The target is an SCP domain-containing protein from Mucorineae.

Target sequence: MLKSIVSTFAVLFWVATQAQPLDKRAIPSNSDIQTILNVHNTFRARHSSPPLVWNATLANFANQWTLRCQFAHSGGPYGENLALRTANWNATVSAWYNEVSLYDYNNPGFSSSTGHFTQVVWKDTTQVGCAVTSCPNLNGNFYACEYSPRGNVIWGGTDPNRFFRTNVLPPRT

Starting minibinder: MKKRIRIELSTKYKGDPKKASKKLLKRVQKLRKKLGKMFEIDSEVTWPDKDGYSTMTFIITSEVDEDDLE

Predicted complex (target, then binder):
């Protein structure tokens, strides 16, 4: 008495072949997520900022953006750091943070030279999600991190840099 | 009706990016009255061209009332 092994194999084979690897080629592995969080949160602790937690919605947004392989800001609703051709996540987040050496706490505000650093340590930001895509047209890996609530916010009224002053604290000694 | 806007401000420069950044920030300050209560700012810089010029672009996003745009 032969059970329909062909049906069972077809189901398992179909699930295996239709189980397209999650569209996670650009979404970090659990190990990468841990690296991204650990490096961010090490730097944030230096500046008295609470640790970030991972947000998969932010990561999916970053994934969809990097898949376009256009090295430009998305204009989306999140804070955003971009990098191209860095070696790995540790190197990427460290390169963003290392703009700290250019930041003047006596003149808080936005600069193109420090904008990645200020987002990394932005005190009111609580969540991050990141992705990376290999982009042949860019000759390298395109990294993006999305942050919520977004940093690098300027006040439209008096004291326009008030949020930089309160969100980008000097390092703890 | 509320609308998310994206404004790009650019300057072409040679040499010191800090001067270019300050120049663009002054233009942002002039726009502050037309921007929403809070606005977000990002920047992009191109590699120098063959004459040594780069383009710095500030990308400003904000939510504004469409009827207030002129």
């Amino acid at each position: 008495m032969l059970k329909s092994i062909v049906s069972t194999f077809a189901v398992l084979f179909w699930v295996a072949t239709q189980a397209q690897p999650l569209d996670k080629r650009a979404i970090p592995s659990n190990s990468d997520i841990q690296t991204i969080l650990n490096v961010h949160n090490t730097f944030r602790a230096r500046h008295s900022s609470p640790p970030l937690v991972w947000n998969a919605t932010l990561a999916n947004f970053a994934n969809q953006w990097t898949l376009r392989c256009q090295f430009a800001h998305s204009g989306g609703p999140y804070g955003e750091n971009l990098a191209l051709r860095t070696a790995n996540w540790n190197a990427t987040v460290s390169a963003w943070y290392n703009e700290v050496s250019l930041y003047d706490y006596n003149n808080p505000g936005f600069s193109s030279s420090t904008g990645h650093f200020t987002q990394v340590v932005w005190k009111d930001t609580t969540q991050v999600g990141c992705a990376v895509t290999s982009c042949p047209n860019l000759n390298g890996n395109f990294y993006a991190c999305e942050y919520s609530p977004r940093g690098n916010v300027i006040w439209g009224g008096t004291d326009p840099n008030r949020f930089f002053r309160t969100n980008v604290l000097p390092p703890r000694t | 009706m509320k609308k998310r806007i994206r404004i790009e401000l650019s300057t072409k420069y040679k040499g010191d990016p800090k001067k270019a950044s300050k120049k663009l920030l002054k233009r942002v300050q002039k726009l502050r009255k037309k921007l929403g209560k809070m606005f977000e700012i990002d920047s992009e810089v191109t590699w120098p061209d063959k004459d040594g010029y780069s383009t710095m672009t500030f990308i400003i996003t904000s939510e504004v009332d469409e009827d207030d745009l002129e």

Every structure and outcome here is a computed prediction, and none has been measured.

K37M, in the binder loop leading into strand 2, is predicted to bind more tightly than the start. K37 lies against target W155 and forms a backbone hydrogen bond with target G156, whereas M37 only grazes them. Binder M38 and F39 also lose their packing against target F163 and I154, respectively. These contacts do not explain the gain, but K37M becomes the running best.

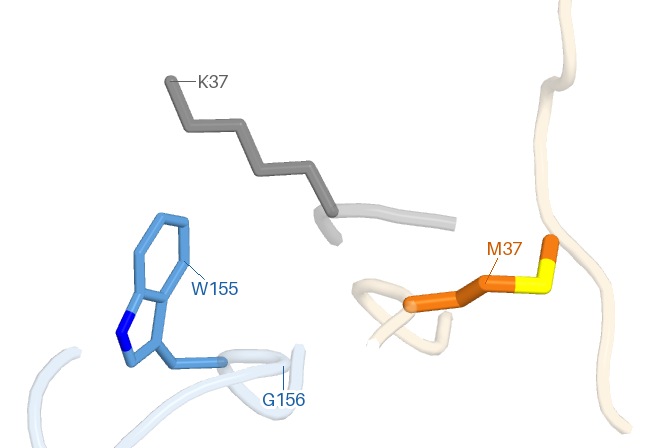
K37M beside target W155 and G156, with the old side chain in gray, the new one in orange and target residues in blue. Here and below, any dashes link polar atoms that lie close in one sampled model; the discussion ignores those that don't recur across predictions.

E40Q, in binder strand 2, gives a far poorer predicted binder. Both side chains rest against target R150, but the neighboring binder D42 loses its salt bridge to that arginine, while binder M38 regains target F163. Glutamine keeps the shape of glutamate without its charge, which suggests that negative charge near R150 matters. E40 stays.

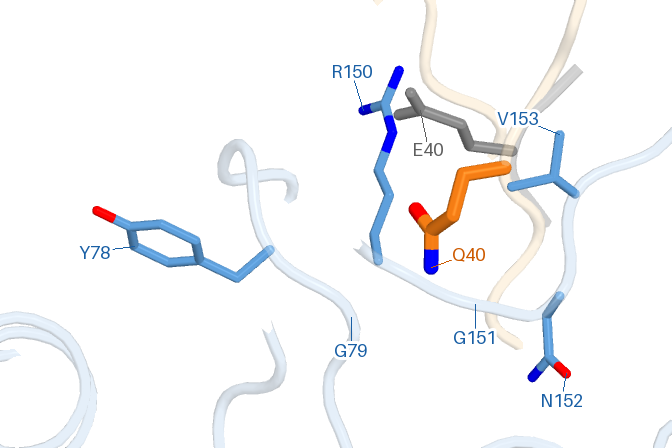
E40Q with target R150, N152 and V153.

E70Q, at the binder's C-terminus, leaves predicted binding essentially unchanged. Neither side chain makes a lasting contact with the target, which probably explains why this charge is dispensable. The replacement is not carried forward.

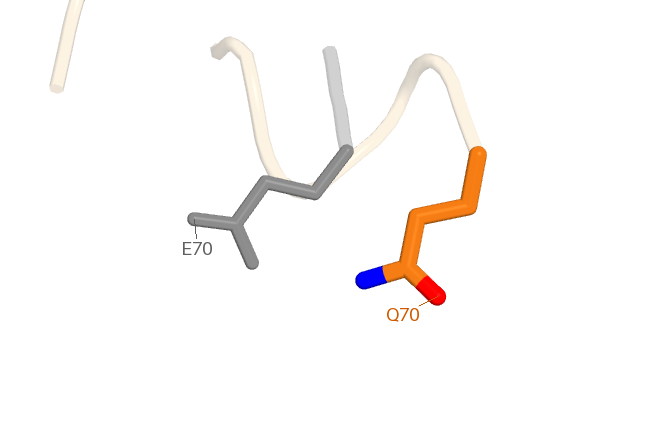
E70Q, with the old binder laid onto the new pose and no target residue near enough to draw.

S43R, in strand 2, is predicted to destabilize the complex greatly. Serine fits against target F110 and S112 while its backbone hydrogen-bonds to target H73. With arginine, the binder cannot be placed reliably, so there are no new contacts to interpret. A long, charged side chain plausibly has no room here, and serine is retained.

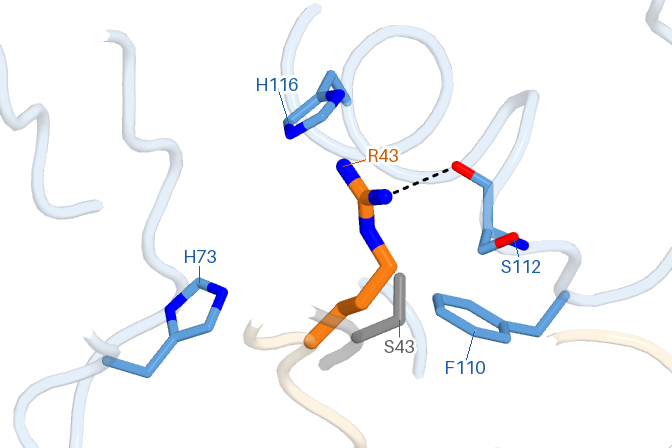
S43R among target H73, F110, S112 and H116.

For I59H, in strand 3, the predicted effect is strongly negative. Isoleucine leans on target H73, and the histidine variant has no dependable binding arrangement. A polar ring may be a poor substitute for a branched, nonpolar side chain that suits both this contact and the strand itself. The running best keeps I59.

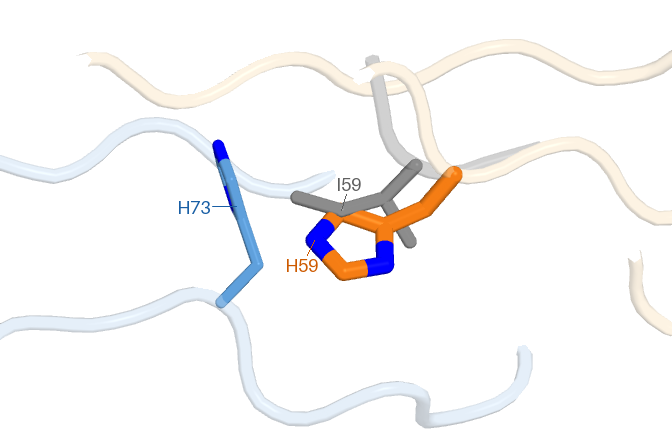
I59H next to target H73.

F58W, one position earlier in strand 3, is predicted to bind much more weakly. Phenylalanine makes an aromatic contact with target F110, but with tryptophan the binder's position becomes uncertain. Both residues are aromatic, so the larger double ring is the likely difficulty. The variant is set aside.

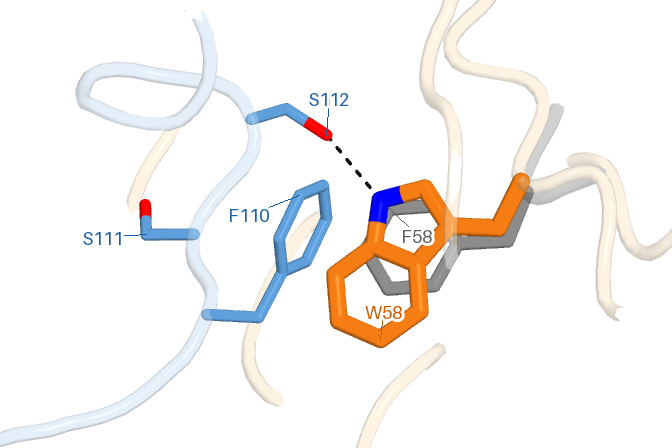
F58W near target F110, S111 and S112.

F39V, in strand 2, is a better predicted binder. Valine preserves the backbone hydrogen bond with target I154 and restores packing against it. Binder M37 now settles against target W155 and G156, bonding to the backbone of G156, although binder R32 stops packing against target G156 and P160. Valine favors extended strands, and its smaller size may let this stretch sit closer to the target. The running best is now K37M+F39V.

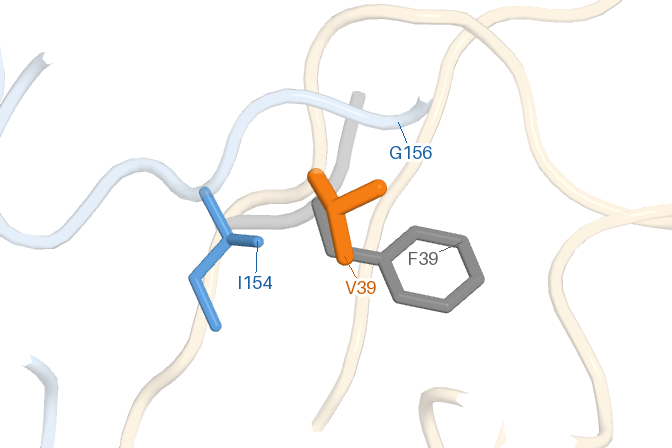
F39V with target I154 and G156.

E44I, farther along strand 2, has a large negative predicted effect. Glutamate lies along target A72 and H73 and hydrogen-bonds to the backbone of H73. Isoleucine touches target F71 instead, and the salt bridge from binder E40 to target R150 disappears too. A hydrocarbon side chain cannot supply the hydrogen bond, which may help hold the strand in position. E44 remains.

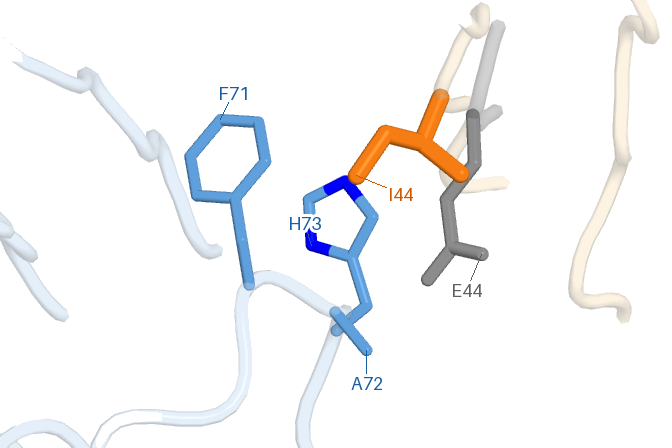
E44I alongside target F71, A72 and H73.

S43I is predicted to bind far more weakly than the running best. Serine's contacts with target H73, F110 and S112 give way to a complex too uncertain to describe. Since nonpolar isoleucine and charged arginine both fare badly at this strand 2 position, bulk is a likelier cause than charge. Serine is kept.

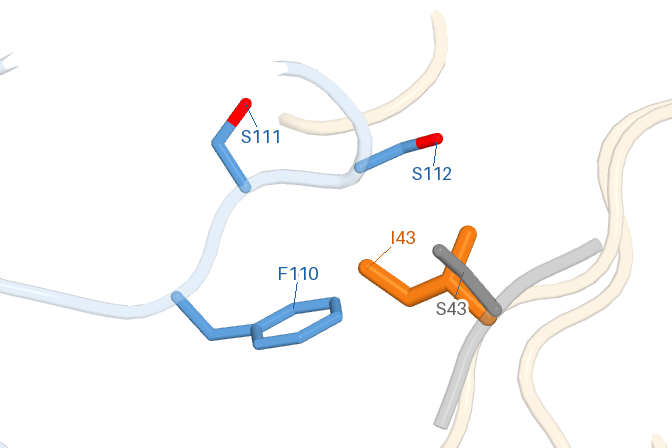
The S43I variant laid onto the earlier design's pose, with target F110, S111 and S112.

G36K, in the loop before strand 2, makes a much poorer predicted binder. Lysine, like glycine, only brushes target G156. The differences lie nearby: binder M37 loses its packing against target W155 and G156, while binder R32 regains target P160. Glycine can adopt backbone angles that are costly for other residues, and the loop may need them to position M37. G36 stays.

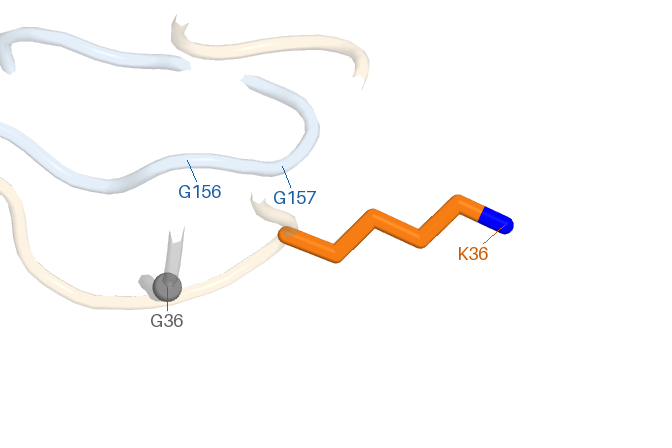
G36K near target G156 and G157, with the old binder laid onto the new pose.

E40D is predicted to destabilize the complex severely. In the running best, this strand 2 glutamate both rests against target R150 and forms a salt bridge with it, whereas the aspartate variant cannot be positioned with confidence. Aspartate keeps the charge but is one carbon shorter, so reach appears to matter as well. The replacement is dropped.

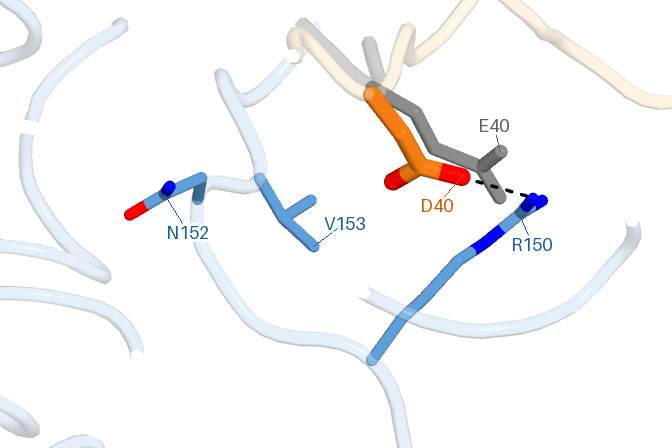
E40D with target R150, N152 and V153.

With M37W, the predicted effect is strongly negative. Tryptophan keeps this loop position's contacts with target W155 and G156, including the backbone hydrogen bond, and also reaches target G157. However, binder R32 in helix 1 loses its hydrogen bond to the backbone of G156. The bulky ring may disturb that interaction, though the contacts do not clearly account for so large a loss. M37 is retained.

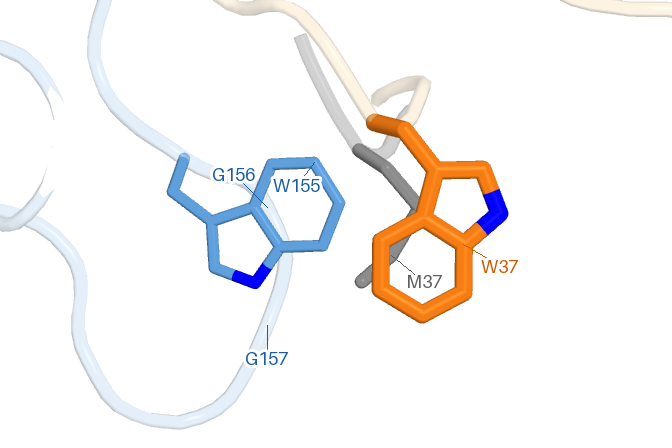
M37W beside target W155, G156 and G157.

G36L is a far poorer predicted binder. Glycine makes only glancing contact with target G156, yet with leucine no reliable complex emerges. Two chemically different side chains have now done badly here, supporting the inference that the loop depends on glycine's backbone freedom. The running best is unchanged.

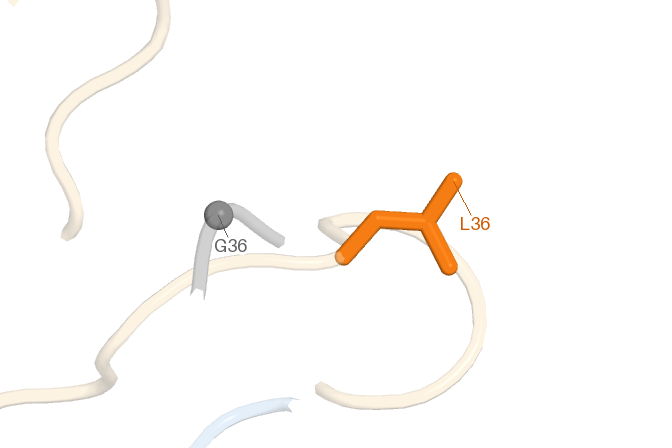
G36L, with no target residue close enough to draw.

S21D, in helix 1, is predicted to stabilize the complex. Serine hydrogen-bonds to the backbone of target S112. Aspartate keeps that interaction, adds hydrogen bonds to target S111 and S112, and nestles against both, although binder L25 loses contact with target F110. A carboxylate is a good acceptor for serine hydroxyls and backbone amides, which probably suits this serine-rich target loop. S21D joins the running best.

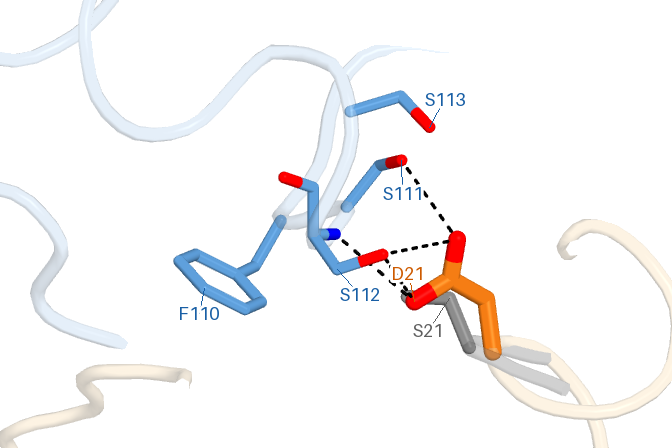
S21D with target F110, S111, S112 and S113.

E40Q, now made on S21D+K37M+F39V, is predicted to bind much more weakly. Glutamine still lies against target R150 and also touches target V153, but the salt bridge is gone. Binder R4, L25 and Q29 gain contacts with target P77, F110 and P160, respectively, while binder M37 loses its packing against target W155 and G156 and its backbone bond to G156. The added packing apparently cannot offset the lost charge and loop contacts, and E40 is kept.

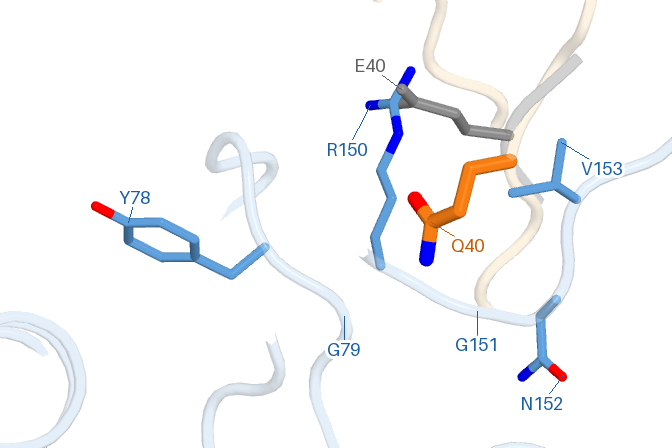
E40Q among target R150, G151, N152 and V153.

The best design overall is S21D+K37M+F39V, a far better predicted binder than the start, with a confidently modelled interface.

Its sequence: MKKRIRIELSTKYKGDPKKADKKLLKRVQKLRKKLGMMVEIDSEVTWPDKDGYSTMTFIITSEVDEDDLE

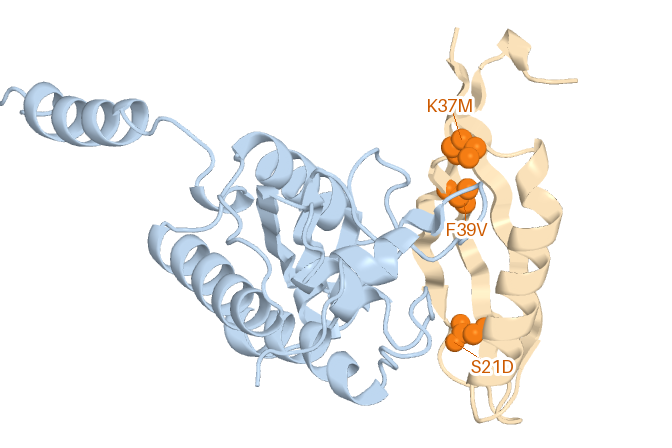
The whole final complex, with the target in pale blue, the binder in pale orange and side chains that differ from the start as orange spheres.

Against this target, the predictions favor a binder whose strand 2 carries the interface, with V39 and I41 pairing backbone to backbone with target I154 and N152. Nonpolar side chains support this pairing: binder M38 covers target V153, W155 and F163, binder I41 and F58 meet target F110, and binder I59 meets target H73. Moderate size is favored, with methionine over lysine or tryptophan at binder position 37, valine over phenylalanine at 39, and phenylalanine over tryptophan at 58.

The predictions also favor well-placed acidic side chains on the binder: aspartate at 21 for target S111 and S112, glutamate at 40 working alongside D42 at target R150, and glutamate at 44 for the backbone of target H73. They disfavor neutralizing or shortening binder E40, making E44 nonpolar, putting histidine at 59, and placing bulky side chains at G36 or S43, where small residues appear to let the rest of the interface fit.